The target is a DUF861 domain-containing protein from Eubacteriales.

Target sequence: MGEKAMKKLICLSDVKGLHSENKKDVYIEEGTIITPAARDYVKLNNMVFVERKEECKMMDKLDVAGLSKEDLYKILKVLVDRGLLDVETKPYQAEKSGNGFKLVRGNTAKLEALFPDTNGDKVKYVELIHAEDSPMQSGYFTIDRSCFKTTTEIFETYYIVEGVLDIKVNGNKFRAYKGDVLSIPKGSEIECSSEGFVNIFYTCGDK

Starting nanobody, numbered sequentially rather than by an antibody scheme: DVQLVESGGGLVQPGGSLRLSCAASESIRNLPSVAWYRQGPGEQRELVAVIVNRFGPRYADSVKGRFTISRDNAKNMVYLLMSNLRPEDTAVYYCNRRNKNPWGQGTQVTVSS

Computed backbone of the complex, before any changes:
């Protein structure tokens, strides 16, 4: 049911009427004048003013408020499972602006195992800034009493966020600690390991 | 919404070799990882090999030393070179973004004498 806030002025009697009908939403339009008494009454009675646009008129005719969060999740899951809706969630939350700025909320990042079968390889990673975002990609990886071995295809810089990294570079052994920075040229044969846990921020880019 | 299309399967004798191809509809540089899975008759789909953009390849123990995954960024291709094939390698092979919808049709590999 589309309740229109057609009035340019909302008085105490208007909000009292809504409250007596057990309605907590007071719909208003841009430019509506609300008397101090009405504003105080809404505040004291846990009611809220809701600015409604004409476009939302169709949504008022569709009763989606009767669906629980769980019901909506189930509907979306069924649609995705049937191929009717293709929704892909990223393993992090981010904010962007028009100039290509990107802020990733690091505490929302979900690292993936490098290989699910952990026959001694407990390395996880997440890429946060991708090639489509920047000429310099970046993310995190962690090593939990494990190792990995690779040859770098691109120049890489590591920053040790926490823990201790053991790294072998072209046969030479080094140990890096929290706060240390590593520069790893393209084509380096590296073996990264930790006797405990290490969290590493990496960045890399073409050439 | 990246599509990955598998090809290169076929019938091969034990001990033979095959190279599977995975063609991507977009740049594979933007994909953190690409993996090969296989599913034998009546079995669950299992991870065979994965190449993660900057960490290099990983393999299931059952194929280590026999299979090689590689990536050609310029051609937007991922390959699986299978050597010394055994009858137990018979399966439909899938290329995927680490167990994410949608899945391709796969490519059948049959190893029998």
């Amino acid at each position: 049911m589309g309740e229109k806030a057609m009035k340019k002025l909302i008085c105490l009697s208007d909000v009292k009427g809504l409250h007596s009908e057990n309605k907590k939403d007071v719909y208003i339009e841009e430019g509506t004048i609300i008397t101090p008494a009405a504003r105080d009454y809404v505040k004291l009675n846990n009611m809220v003013f809701v600015e409604r646009k004409e476009e939302c008129k169709m949504m008022d005719k569709l009763d989606v408020a009767g669906l629980s969060k769980e019901d909506l999740y189930k509907i979306l899951k069924v649609l995705v499972d049937r191929g009717l809706l293709d929704v892909e969630t990223k393993p992090y939350q981010a904010e962007k602006s028009g100039n290509g700025f990107k802020l990733v909320r690091g505490n929302t990042a979900k690292l993936e195992a490098l290989f699910p079968d952990t026959n001694g390889d407990k390395v996880k990673y997440v890429e946060l800034i991708h090639a489509e975002d920047s000429p310099m990609q970046s993310g995190y990886f962690t090593i939990d009493r494990s190792c990995f071995k690779t040859t770098t295809e691109i120049f890489e810089t590591y920053y040790i966020v926490e823990g201790v990294l053991d790294i072998k570079v072209n046969g030479n052994k080094f140990r890096a600690y929290k706060g240390d920075v590593l520069s790893i040229p393209k084509g380096s044969e590296i073996e990264c390991s930790s006797e405990g846990f290490v969290n590493i921020f990496y960045t890399c880019g073409d050439k | 919404d990246v599509q990955l299309v598998e090809s290169g399967g076929g019938l091969v004798q034990p001990g033979g070799s095959l190279r599977l191809s995975c063609a991507a509809s977009e740049s594979i540089r933007n994909l953190p990882s690409v993996a090969w899975y296989r599913q034998g008759p009546g079995e669950q789909r299992e991870l065979v090999a994965v190449i993660v953009n900057r960490f290099g390849p990983r393999y299931a123990d059952s194929v280590k030393g026999r299979f090689t995954i590689s990536r050609d960024n310029a051609k937007n291709m991922v390959y699986l070179l299978m050597s010394n094939l055994r009858p137990e390698d018979t399966a439909v092979y899938y290329c995927n973004r680490r167990n994410k919808n949608p899945w391709g049709q796969g490519t059948q590999v049959t190893v029998s004498s």

Binding was never measured, and every structure and outcome here is a computed prediction.

The first design makes the mutation P32D in CDR1, where the proline only grazes the target's Y125. With P32D, the binder is predicted to grip the target better. The aspartate hydrogen-bonds to Y125, which probably outweighs the cost of lying near the target's similarly charged E127. This design becomes the parent.

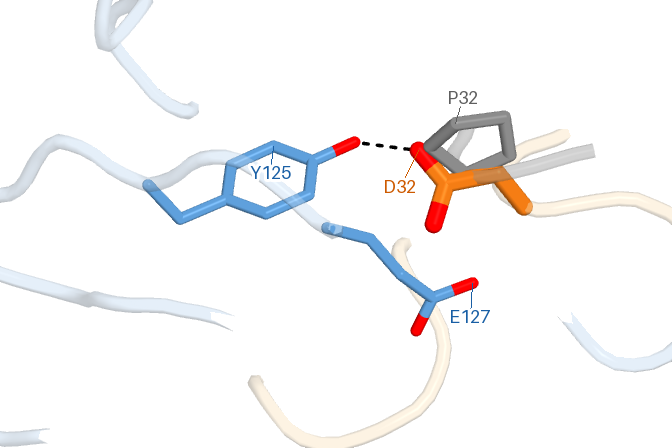
P32D beside target Y125 and E127, with the old side chain gray, the new one orange and target residues blue. In every panel, a dashed line is a polar contact in that particular model; only those that persist from model to model count as bonds in the text.

Next comes V50H+Y59P in CDR2. V50 rests against the target's F115, and Y59 brushes the same ring. Predicted binding of this mutant is sharply diminished. H50 trades the F115 contact for a hydrogen bond to the target's L114 backbone, P59 makes no lasting contact, and the binder's R58 loses its salt bridge to target D121. Lost hydrophobic packing or a strand distorted by proline could be responsible. The parent stays.

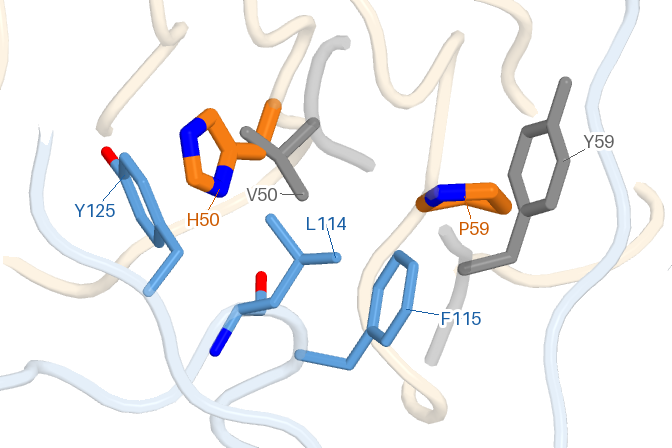
V50H+Y59P with target L114, F115 and Y125.

N30P+D32E+V52A+F55S spans CDR1 and CDR2. On the target, N30 skims A131, D32 bonds to Y125, V52 lies against L114 and Y125, and F55 sits among L114, Y125, F141 and F148. Against the parent, the prediction is far weaker, with no reliable placement of the binder. Shrinking both V52 and F55 plausibly leaves that hydrophobic patch unfilled, though no single mutation can be blamed. The design is dropped.

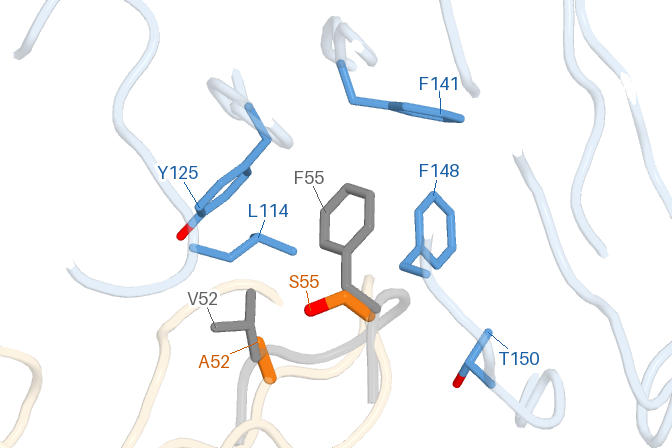
F55S and V52A laid onto the parent's pose, with target L114, Y125, F141, F148 and T150.

F55L alone changes the residue nestled among the target's L114, Y125, F141 and F148. With leucine here, the modelled grip improves. L55 keeps those neighbors and adds target V123, although salt bridges from the binder's R54 and R71 disappear. A branched aliphatic side chain may fit this aromatic-lined pocket more easily than another rigid ring. F55L joins the parent.

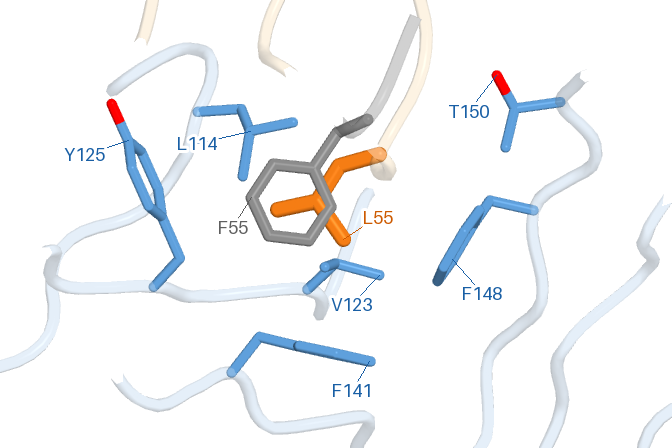
F55L among target L114, V123, Y125, F141, F148 and T150.

Now consider D32E+L55Y+R58I+Y59T. D32 bonds to the target's Y125, and L55 occupies the pocket. R58 lies across target L114 and F115 and pairs with D121, while Y59 grazes F115. Computed binding falls steeply, and no dependable pose emerges. Tyrosine may be too bulky and polar for the pocket, and isoleucine cannot form the salt bridge, but these effects are not separated. None of the mutations is kept.

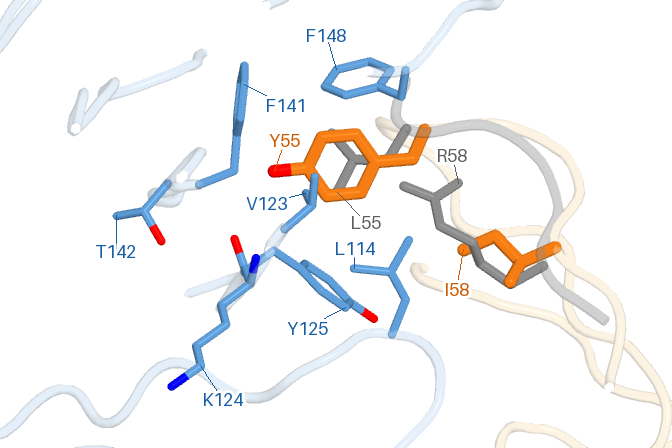
L55Y and R58I laid onto the parent's pose, with target L114, V123, K124, Y125, F141, T142 and F148.

R98K moves to CDR3, where the arginine hydrogen-bonds to the target's A113 backbone and leans on Y125. Compared with the parent, it is predicted to be much weaker. The lysine makes only a glancing contact with target L114. Charge is conserved, so in this setting the longer reach and flat guanidinium group of arginine seem to matter. The parent is unchanged.

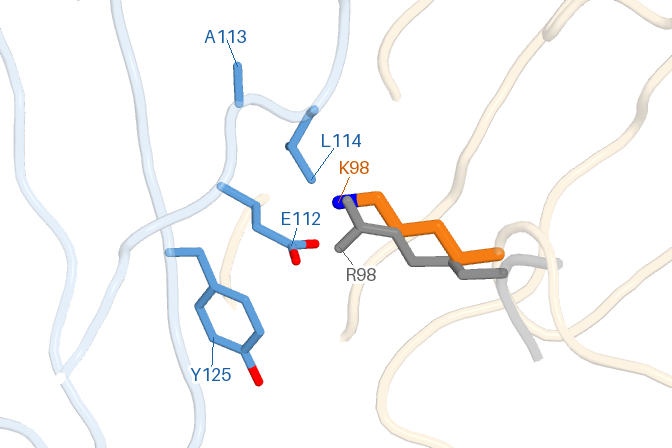
R98K with target E112, A113, L114 and Y125.

N53R+R54V+R58Q+R98K combines CDR2 and CDR3 changes. N53 has no stable partner. R54 engages the target's E156 and Y202, R58 contacts L114, F115 and D121, and R98 contacts A113 and Y125. With these mutations, the binder is expected to grip far better.

R53 forms a salt bridge with target E127 and lies along Q137, while V54 settles against F141, Y202 and C204. Q58 still covers L114 and F115 and bonds to the target's K149 backbone, and the backbone of the binder's L55 bonds to T150. K98 now pairs with target E112 and hydrogen-bonds to Y125 and the A113 and L114 backbone, while the binder's D32 gives up its bond to Y125.

The same lysine was costly on its own, so the CDR2 changes may seat the binder in a way that brings its partners within reach. The credit belongs to the set, and all four mutations enter the parent.

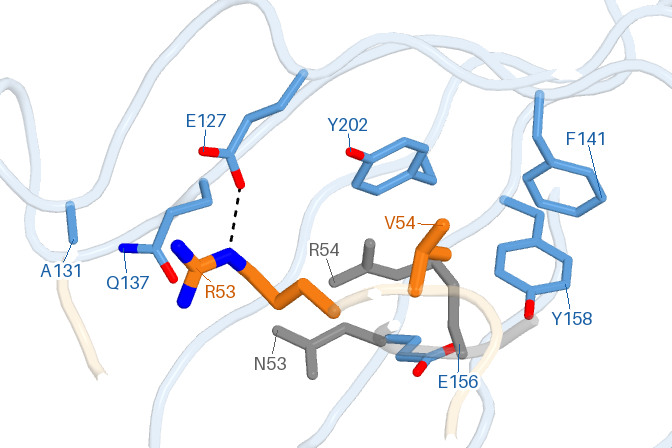
R54V and N53R with target E127, A131, Q137, F141, E156, Y158 and Y202.

K100R alters a CDR3 residue that has no consistent contact with the target. Predicted binding is preserved. The arginine finds no steady partner either, which likely explains why the swap matters so little. The parent retains K100.

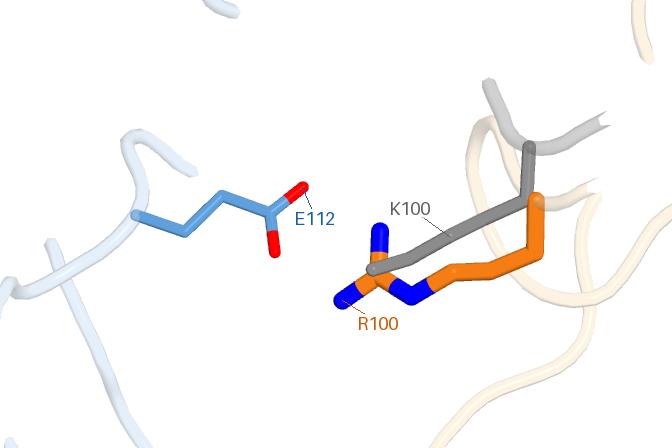
K100R with target E112.

In N30K+D32N+R53T+L55M, the original N30 brushes the target's A131 and E132, D32 sits against E127, R53 pairs with E127, and L55 fills the pocket. Relative to the parent, the computed binding is weaker. K30 touches A131, N32 removes the like charge beside E127, and M55 keeps the pocket contacts. However, T53 loses the salt bridge, the position 55 backbone lets go of T150, and the binder's V54 leaves F141. These losses probably outweigh any relief of repulsion, and the design is set aside.

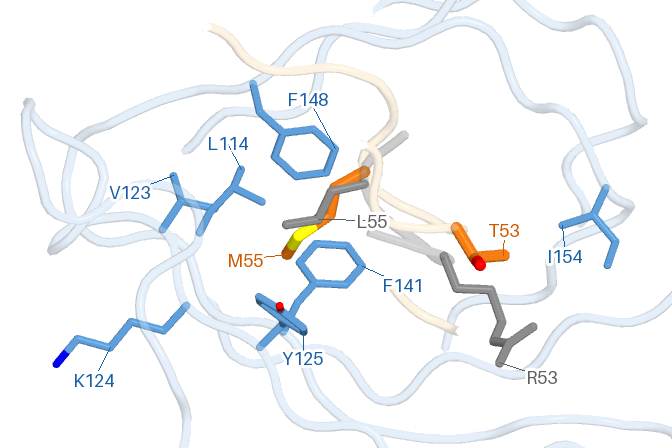
L55M and R53T with target L114, V123, K124, Y125, F141, F148 and I154.

V52L enlarges a CDR2 residue that rests on the target's Y125. With it, the predicted grip is far worse. Leucine reaches target L114 as well, but the hydrogen bonds from binder L55 to T150, Q58 to K149 and K98 to Y125 all vanish. The extra bulk seems to push neighboring residues out of register, so an added contact need not mean a better fit. V52 stays.

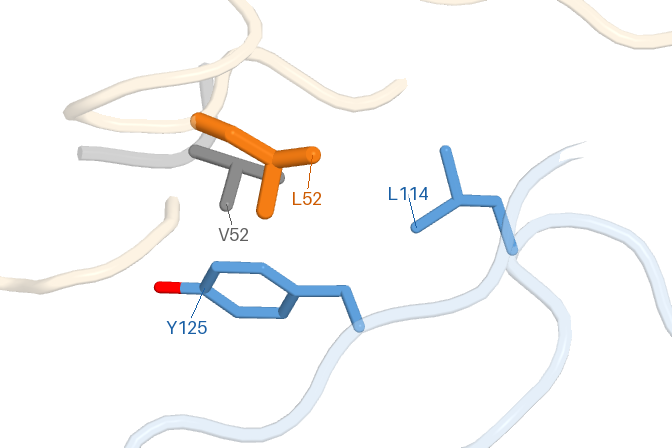
V52L with target L114 and Y125.

R29K changes a CDR1 residue that only skims the target's A131 and D206. Modelled binding of the mutant is essentially unchanged. Lysine keeps the positive charge and the faint contact with D206, suggesting that either side chain serves at this edge. The parent keeps R29.

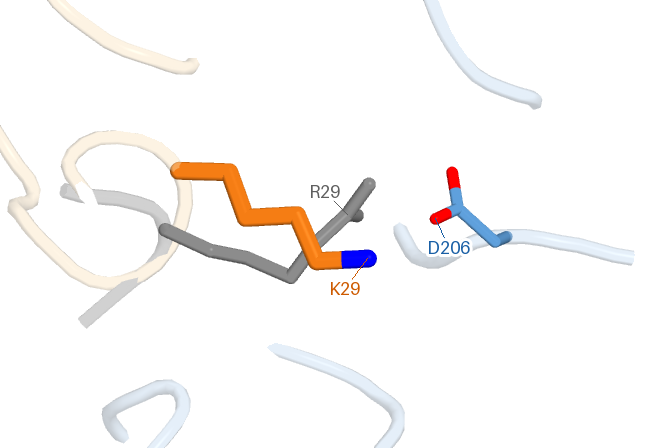
R29K with target D206.

V34M+Y59F pairs a CDR1 position that has no regular target contact with a CDR2 position that grazes the target's F115. Against the parent, this design is predicted to be stronger. Neither new side chain gains a contact, so the direct contacts do not explain the result. Elsewhere, the binder's R29 closes onto target A131, and N30 bonds to the backbone of A131 and E132. M34 might reposition CDR1 from within, but it is not tested alone. Both mutations are carried forward.

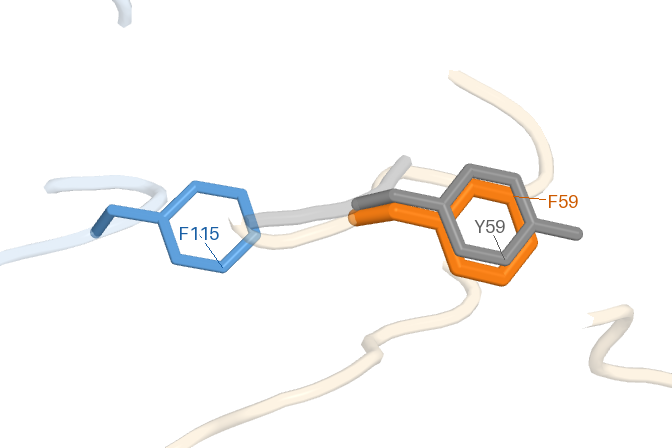
Y59F with target F115.

Next is V52H+L55Y+G56D+K98R. V52 lies on the target's Y125, L55 sits in the pocket, G56 is just within reach of T150, and K98 links E112, A113, L114 and Y125. With this set, the expected grip is much worse, and the binder cannot be placed with confidence. Crowding in CDR2 is a plausible cause, since three closely spaced residues grow larger and more polar, although the reversal at 98 may contribute. The parent stands.

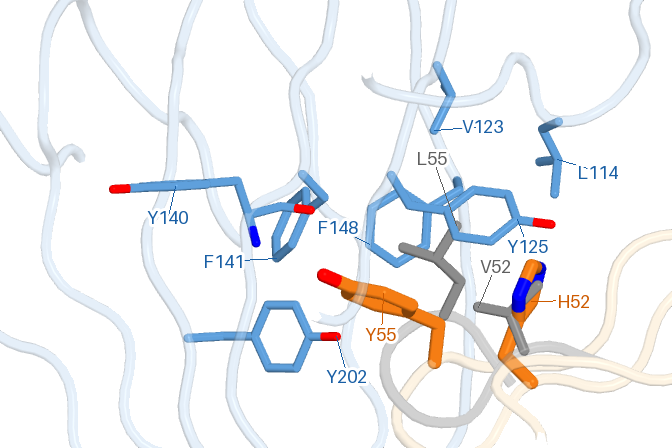
L55Y and V52H laid onto the parent's pose, with target L114, V123, Y125, Y140, F141, F148 and Y202.

R53Q+N101P replaces the arginine that engages the target's E127 and Q137, along with a CDR3 residue that brushes target D86. Predicted binding is greatly diminished. Q53 turns to target I154, P101 merely grazes E88, and the binder's R29 and N30 lose their hold on the A131 and E132 loop. As with R53T, the missing salt bridge is a likely cause, though the proline may share the blame. Neither mutation is kept.

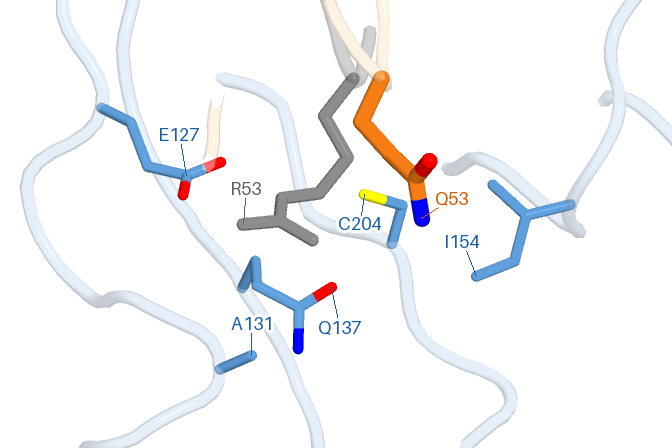
R53Q with target E127, A131, Q137, I154 and C204.

N30F replaces the asparagine that hydrogen-bonds to the target's A131 backbone and to both the backbone and side chain of E132. Beside the parent, it is computed to be far weaker. The ring rests on A131 but cannot make those bonds, and the binder also loses the contacts of R29 with A131 and S33 with Y125. This polar loop appears to need a hydrogen-bonding partner more than a hydrophobic one. N30 is retained.

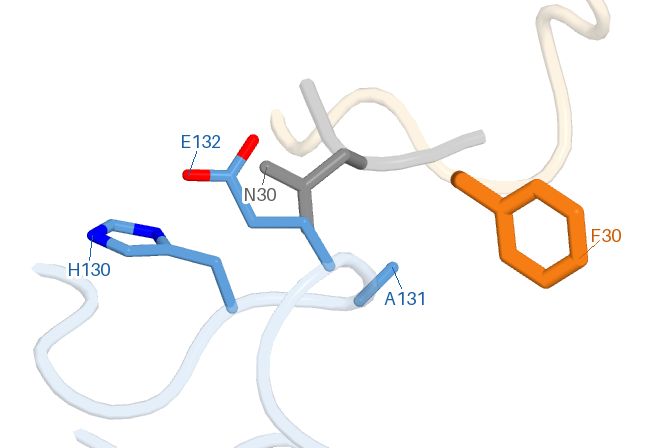
N30F with target H130, A131 and E132.

The best design overall carries P32D+V34M+N53R+R54V+F55L+R58Q+Y59F+R98K. It is predicted to bind far better than the starting nanobody, with a confidently modelled interface.

Final sequence: DVQLVESGGGLVQPGGSLRLSCAASESIRNLDSMAWYRQGPGEQRELVAVIVRVLGPQFADSVKGRFTISRDNAKNMVYLLMSNLRPEDTAVYYCNRKNKNPWGQGTQVTVSS

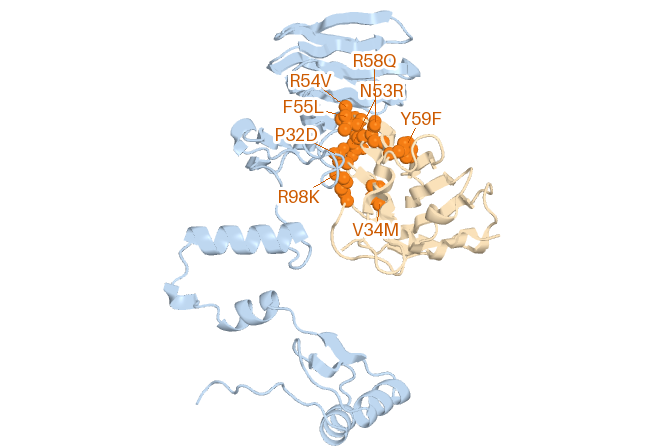
The final complex, with the target pale blue, the binder pale orange and side chains that differ from the start as orange spheres.

For this target, the predictions favor a closely fitted hydrophobic center supplied by CDR2. Leucine at binder position 55 suits the pocket of target L114, Y125, F141 and F148. Valines at 52 and 54 meet Y125 and the F141 and Y202 surface, respectively, while binder L47 and V50 cover target F115.

Around that center, they favor well-placed polar groups: arginine at 53 for target E127, asparagine at 30 for the A131 and E132 loop, and glutamine at 58 for the K149 backbone. Aspartate is preferred to proline at 32. Lysine at 98 serves the target's E112 to L114 stretch and Y125, but is favored only alongside the remodelled CDR2. Positions 29 and 100 accept either lysine or arginine.

The clearest things to avoid are extra bulk at 52 and an aromatic ring at 30. Polar replacements at 50 or 55 and loss of the charge at 53 also accompany poorer predictions, though only in designs carrying other mutations.